User: What is the target, and where does the antibody sit on it?

Expert: It is a DUF2505 domain-containing protein from Mycobacterium. The site is a mostly helical patch with neighbouring loops. All structures and outcomes here come from comparing computed models, not from measurement.

User: Here is the target: MSRSFDVLTESPASVEQIHAAFGREDYWLARIAAGAAETTLDSLDADADGTVIVRTTQRLGRQILPGPVAKFVPGEVKIVQTETWRPDGQRQVRGRVSVSASGGLGSGHAETWLAPTNGSGSQLRAVLQV

The starting Fv, numbered sequentially along each chain, is: VH: EVQLQQSGAELVRPGSSVKISCKGSGYTFTSPAMNWVKQRPGQGLEWIGQILLGSGFTNYNGKFKGKATLTADKSSSTAYMQLSSLTSEDSAVYFCASEDIKTRSYFDFWGQGTSVTVSS VL: DIVLTQSPASLTVSLGQRATISCRASESGIIFIVIIVHWYQQKPGQPPKLLIYRTSNLASGIPARFSGSGSRTDFTLTINPVEADDVATYYCQQGVDIPTTFGGGTKLEIK

Here is the predicted structure of the unmutated complex.
């Protein structure tokens, strides 16, 4: 059964400010440092058209998996995440997050949108697609 | 070695404009961003904005939108900052500063500074 | 905008002693609970010089008596032992959020 859920998060920062931050190593390093798992920043590429492509690898112990699944996994699970953020020409930044887990444990993606609010801030929407 | 050489001191009148330059050497021009930083006498540092030297894309501190305009000339490896509608609050030393790679946000290399004095 | 608050505004230490400079960040407008800071030294009439990048990494050519530490929003530059050449103003800087911001500076003097 496919499920679509709208995750909506607001920020007082503008879309322009957030998108500019996506082009910075310090932003991604800060973001992954806030997480609980061992994560590395594999690459960050910021193109002239404003497209940002970032890849991270997260390493988790197999105890984080449901018990039946954990039996089939070697000592760690690697989760490779690729985020692409692209301006869409209407003051929005459109994103796609692709995730894959090692050992054939699956993959997924989400579409994301960073858009202005009625004030000077922004909102982020995400739709998970399985 | 990367070197940033800025243009000389400017003495200007209120309401006018000034354009200062920052010439880079010792790096591939398209790799870094050029950043501009303001320092008023006896005061701290304010980031004005940056220009990505490969693309010409700019990011500004909102405080300086409409005040500063950043441009670059790839053929001469030179970045420029124009300050418009000058007032006494624009009297400061202005630094150009560059990171090693355009996605970094700390500055390995700094110009010597350009003093701008606005007086009537 | 992330505001960086440095303390103290000035400090005086004896040669050979430890100097400790603090930098505390306000929360980002982009939702972060962790930031990264960089540290610069500036002597009168000179541009700033990078000392420490990404909180704790020593910049090229900087002596090991400089060190940086911190987590989340609280950061420290340590100079140990302090030498005469260290008389300067020190700034922290963040690049996580736009605009990039600097702390107000800490002036180090030697008695």
């Amino acid at each position: 059964m496919s499920r679509s859920f709208d995750v909506l998060t607001e920020s007082p920062a503008s879309v322009e400010q957030i998108h500019a931050a996506f082009g910075r190593e310090d932003y991604w390093l800060a973001r992954i440092a806030a997480g609980a798992a061992e994560t590395t920043l594999d690459s960050l590429d910021a193109d002239a058209d404003g497209t940002v492509i970032v890849r991270t690898t997260q390493r988790l112990g197999r105890q984080i998996l449901p018990g039946p699944v954990a039996k089939f996994v070697p000592g760690e699970v690697k989760i490779v995440q690729t985020e692409t953020w692209r301006p869409d020409g209407q003051r929005q930044v459109r994103g796609r997050v692709s995730v894959s887990a090692s050992g054939g444990l699956g993959s997924g993606h989400a579409e994301t949108w960073l858009a202005p609010t009625n004030g000077s801030g922004s909102q982020l929407r995400a739709v998970l697609q399985v | 070695e990367v070197q940033l050489q800025q243009s000389g001191a400017e003495l200007v009148r209120p309401g006018s404009s000034v354009k200062i330059s920052c010439k880079g050497s010792g790096y591939t021009f398209t790799s870094p961003a050029m950043n501009w930083v303001k320092q008023r006498p006896g005061q701290g540092l304010e980031w004005i904005g940056q220009i990505l030297l490969g693309s010409g894309f700019t990011n500004y501190n909102g405080k300086f939108k409409g005040k500063a305009t950043l441009t670059a000339d790839k053929s001469s490896s030179t970045a420029y900052m124009q300050l418009s509608s000058l007032t006494s609050e624009d009297s400061a030393v202005y630094f150009c500063a560059s990171e090693d790679i355009k996605t970094r946000s700390y500055f390995d290399f700094w110009g010597q500074g350009t003093s701008v004095t606005v007086s009537s | 905008d992330i505001v960086l608050t440095q303390s103290p505004a000035s400090l005086t230490v004896s040669l050979g002693q430890r100097a400790t400079i603090s930098c505390r960040a306000s929360e980002s407008g982009i939702i972060f609970i962790v930031i990264i800071v960089h540290w610069y030294q500036q002597k009168p009439g000179q541009p700033p010089k990078l000392l420490i990048y990404r909180t704790s990494n020593l910049a090229s050519g900087i002596p090991a008596r400089f060190s940086g530490s911190g987590s989340r929003t609280d950061f420290t530059l340590t100079i140990n032992p302090v030498e005469a050449d260290d008389v300067a103003t020190y700034y922290c800087q963040q690049g996580v959020d736009i605009p990039t911001t600097f702390g107000g500076g800490t002036k180090l003097e030697i008695k």

What do heavy-chain S55D with light-chain I30Y and R54T do?

Expert: This design underperforms badly in silico and has no reliable pose. Originally, heavy-chain S55 rests on target A48 and light-chain I30 on I18, while light-chain R54 forms a salt bridge with E25. Threonine cannot supply that charge, though any of the mutations could be responsible.

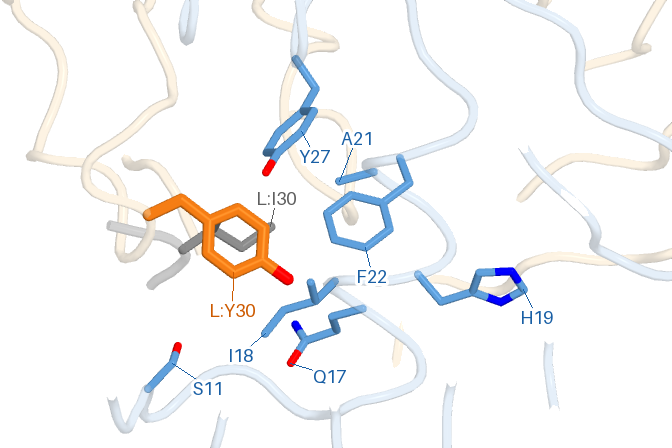
Light-chain I30Y is overlaid on the earlier pose near target I18 and Y27, with the old side chain gray, the new one orange and target residues blue. Only one of the repeated predictions is pictured each time, with dashes for its possible hydrogen bonds; a bond that most other predictions lack is treated as absent in the text.

User: What about heavy-chain I101K with light-chain G29Q and I35V?

Expert: The combination is predicted to be strongly beneficial and becomes the working design. Heavy-chain K101 and light-chain V35 make no steady contact, and light-chain Q29 merely grazes target S11 to A13, giving up a hydrogen bond to S11. Elsewhere, heavy-chain N59 meets A20, and heavy-chain R104 trades its E25 salt bridge for hydrogen bonds with R24 and A46. The gain may be indirect, and no single mutation can be credited.

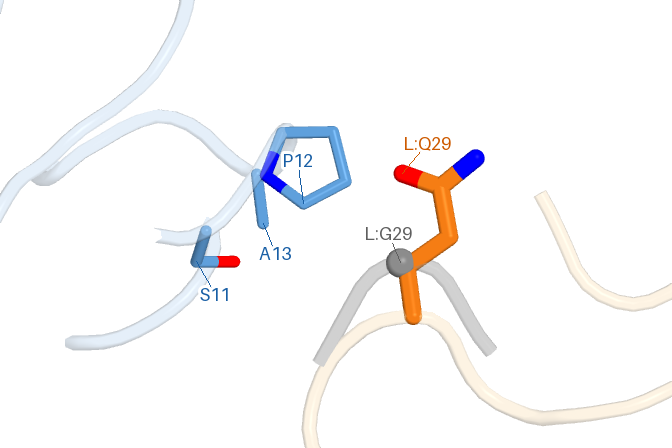
Light-chain G29Q is shown beside target S11, P12 and A13.

User: And light-chain D97G, in CDR-L3?

Expert: It is plainly superior by the score and joins the working design. The hydrogen bond to target R24 uses the backbone, so glycine keeps it. Heavy-chain K102 now lies against D47, heavy-chain R104 against G23 and light-chain Q29 against P12, although contacts with A46 and A48 are lost. Glycine's flexibility may help the loops settle.

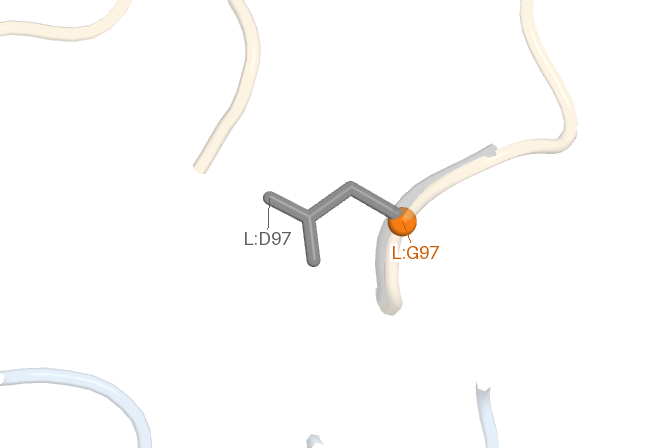
Light-chain D97G is shown with no target residue close enough to draw.

User: How does heavy-chain K102R fare, in CDR-H3?

Expert: It is predicted to be highly deleterious. Lysine forms a salt bridge with target D47, whereas arginine lies against A46, and heavy-chain R104 pairs with E25 again. The charge is unchanged, so arginine's broader tip may fit poorly.

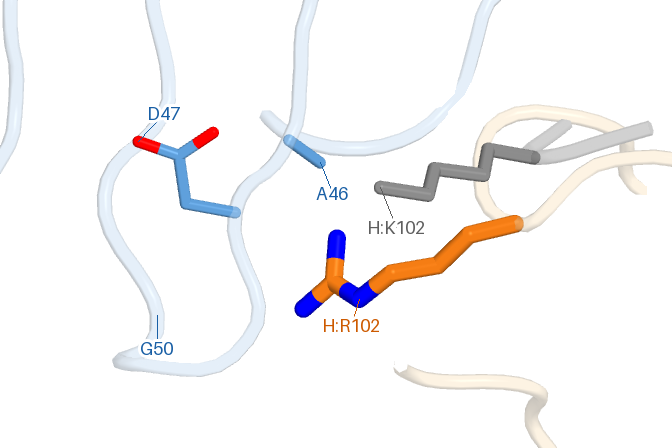
Heavy-chain K102R is shown near target A46, D47 and G50, with the old binder overlaid on the new pose.

User: What happens with heavy-chain S31Q and S105E plus light-chain I98Y?

Expert: The design is far inferior by the score, and its placement is uncertain. Heavy-chain S31 only brushes the target, but S105 hydrogen-bonds to the backbone of target E25 and D26, where glutamate could be crowded and repelled. Tyrosine may also overfill the space light-chain I98 occupies against Q17, A20, A21 and R24.

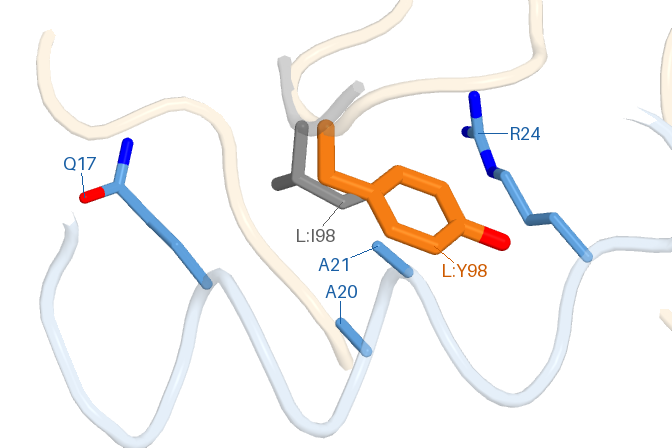
Light-chain I98Y is overlaid on the earlier pose beside target Q17, A20, A21 and R24.

User: And heavy-chain S105R with light-chain Q29I and G97D?

Expert: These greatly underperform in silico, leaving no dependable pose. Arginine complements target E25 and D26 in charge but may not fit where serine does. The design also replaces the glutamine against P12 and reverses the helpful D97G, so the cause is unresolved.

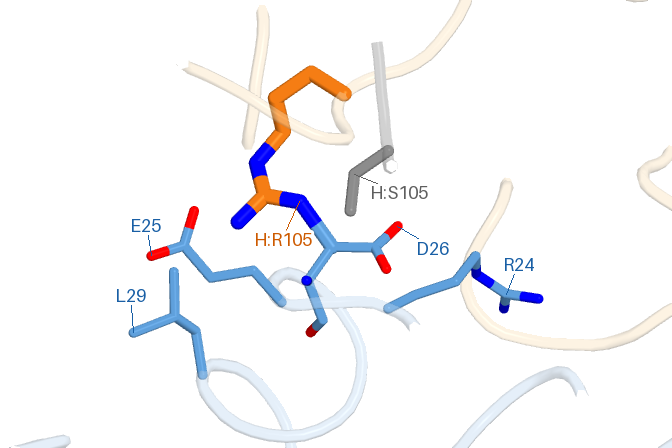
Heavy-chain S105R is shown near target R24, E25, D26 and L29.

User: What does heavy-chain S105W do alone?

Expert: It is predicted to be severely deleterious, with no trustworthy pose. This isolates the position: serine's small hydroxyl reaches the target backbone at E25 and D26, and a bulky indole probably cannot be accommodated there.

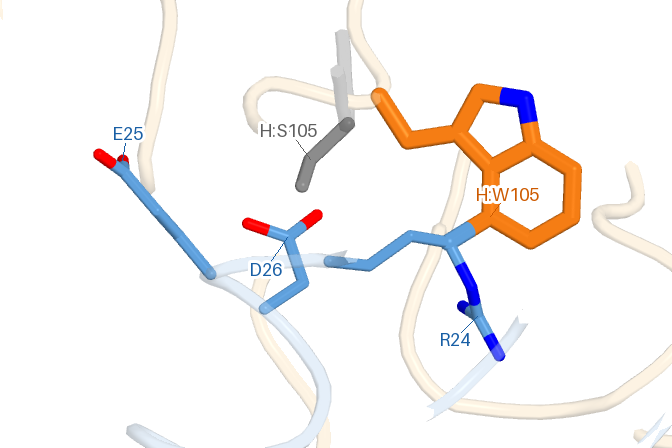
Heavy-chain S105W is shown beside target R24, E25 and D26.

User: How about heavy-chain T103W and S105Y with light-chain V96I?

Expert: By the score, this is much inferior, and no clear pose emerges. Each mutation enlarges a contact residue: heavy-chain T103 lies on target E25, heavy-chain S105 on D26, and light-chain V96 on D26, Y27 and A30. Crowding is a plausible explanation.

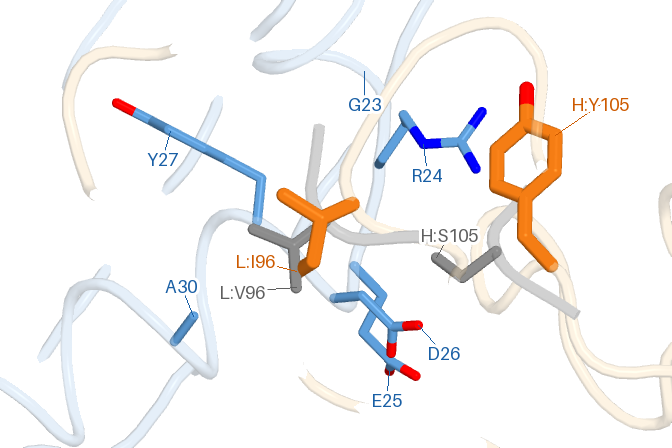
Light-chain V96I and heavy-chain S105Y are shown near target R24, E25, D26, Y27 and A30.

User: What follows from light-chain G95V?

Expert: It underperforms by a wide margin in silico. Valine keeps the backbone hydrogen bond to target R24 and adds packing against R24 and D26. However, heavy-chain K102 loses D47 and heavy-chain F57 loses G50, even as heavy-chain S55 reaches A48 and D49. The added bulk seems to shift the antibody.

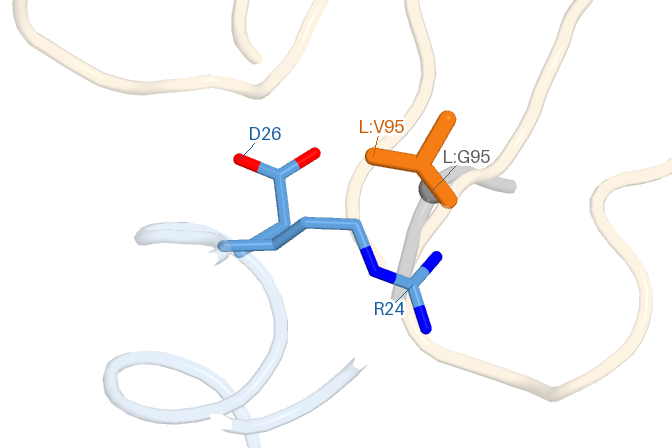
Light-chain G95V is shown beside target R24 and D26.

User: And heavy-chain R104Y with light-chain F32G and I98L?

Expert: Together they are predicted to be very deleterious. Tyrosine keeps the backbone hydrogen bond to target R24 but loses arginine's salt bridge with D47. Leucine retains A20 and R24 while letting go of Q17 and A21. Either loss could matter, while light-chain position 32 has no steady contact before or after.

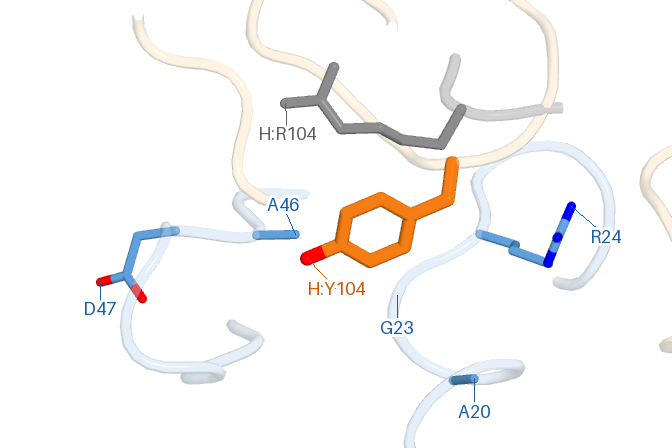
Heavy-chain R104Y is shown near target G23, R24, A46 and D47.

User: What about heavy-chain S105Q with light-chain I36T and T100V?

Expert: The result is greatly inferior by the score, without a credible pose. Glutamine is polar but longer than serine. Threonine offers less nonpolar surface than light-chain I36 presents to target D26 and L29, and valine lacks the hydroxyl with which light-chain T100 can bond to R24. Their effects cannot be separated.

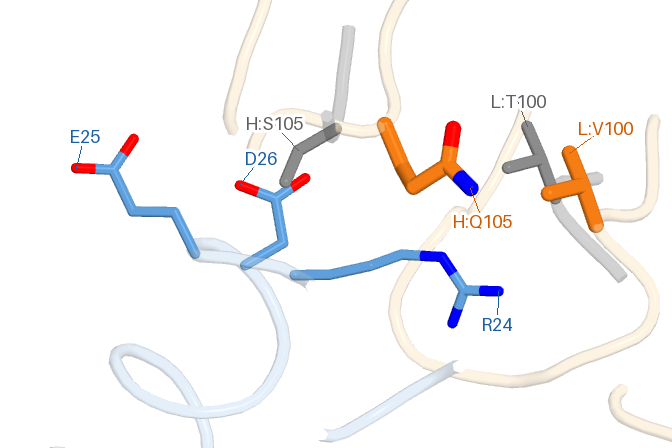
Heavy-chain S105Q and light-chain T100V are shown near target R24, E25 and D26.

User: How does light-chain I98F do?

Expert: In silico, it underperforms markedly. Phenylalanine keeps the contacts with target Q17 and A20, including the backbone hydrogen bond, but loses A21 and R24. Isoleucine's branched shape apparently suits this helix better than a flat ring.

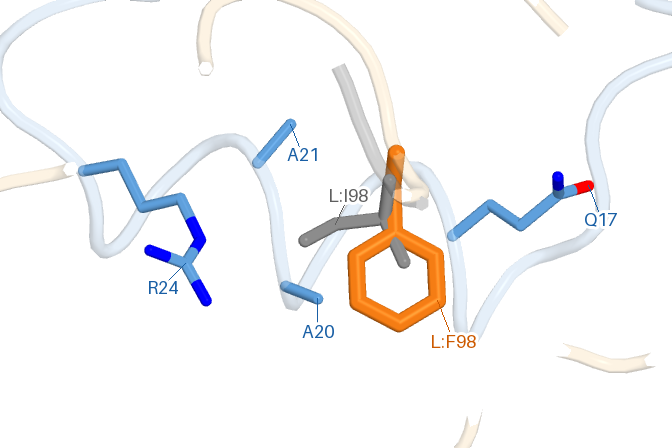
Light-chain I98F is shown beside target Q17, A20, A21 and R24.

User: And heavy-chain R104Y and S105K with light-chain V34L?

Expert: This set is predicted to be strongly deleterious, and its pose is unresolved. It removes the arginine paired with target D47, lengthens the serine beside E25 and D26, and enlarges the valine against A30 and A34. Any of these could contribute.

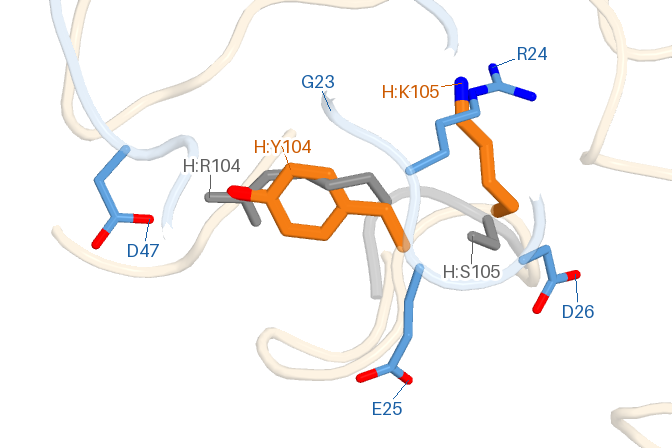
Heavy-chain R104Y and S105K are overlaid on the earlier pose near target R24, E25, D26 and D47.

User: What do heavy-chain T103K and R104V with light-chain I36F give?

Expert: They give a design far inferior by the score. Lysine keeps the backbone hydrogen bond with target E25, and phenylalanine adds contact with A30. Valine, though, only skims E25, and heavy-chain positions 102 and 104 both lose their salt bridges to D47, which may outweigh the new packing.

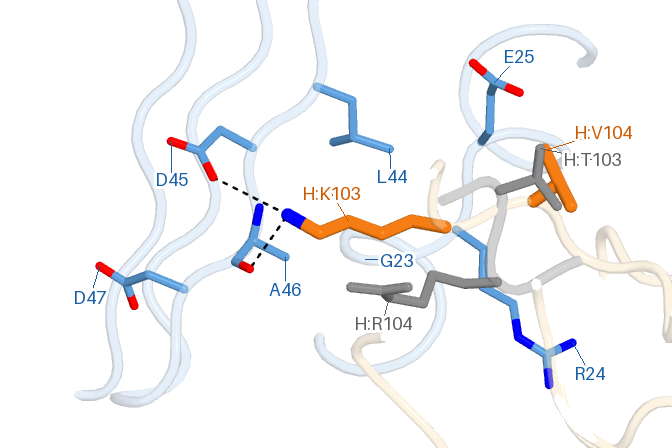
Heavy-chain T103K and R104V are shown near target R24, E25, L44, A46 and D47.

User: Which design is best overall?

Expert: The one carrying heavy-chain I101K and light-chain G29Q, I35V and D97G far outperforms the start in silico, with a confidently predicted interface.

Its sequence is: VH: EVQLQQSGAELVRPGSSVKISCKGSGYTFTSPAMNWVKQRPGQGLEWIGQILLGSGFTNYNGKFKGKATLTADKSSSTAYMQLSSLTSEDSAVYFCASEDKKTRSYFDFWGQGTSVTVSS VL: DIVLTQSPASLTVSLGQRATISCRASESQIIFIVVIVHWYQQKPGQPPKLLIYRTSNLASGIPARFSGSGSRTDFTLTINPVEADDVATYYCQQGVGIPTTFGGGTKLEIK

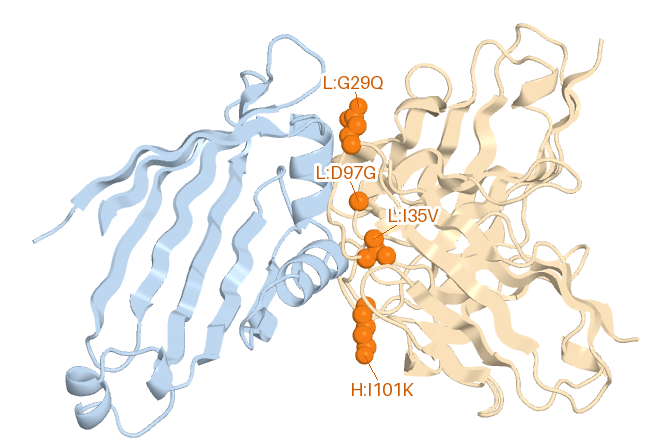
The whole final complex is shown with the target pale blue, the binder pale orange and side chains that differ from the start as orange spheres.

User: What does this target want from a binder?

Expert: The predictions favor charged partners for its acidic residues: heavy-chain K102 and R104 for D47, and light-chain R54 for E25 and D26. Target R24 is held by hydrogen bonds from the backbones of heavy-chain R104 and light-chain G95 and G97, and from light-chain T100. The helical surfaces take branched nonpolar side chains at light-chain V34, I36, V96 and I98, though only I98 is changed alone.

They also favor staying small, with serine at heavy-chain 105 and glycine at light-chain 95 and 97. The things to avoid are bulk beside target R24 to D26, an aromatic ring at light-chain 98, and mutations that cost the D47 salt bridges, even lysine to arginine.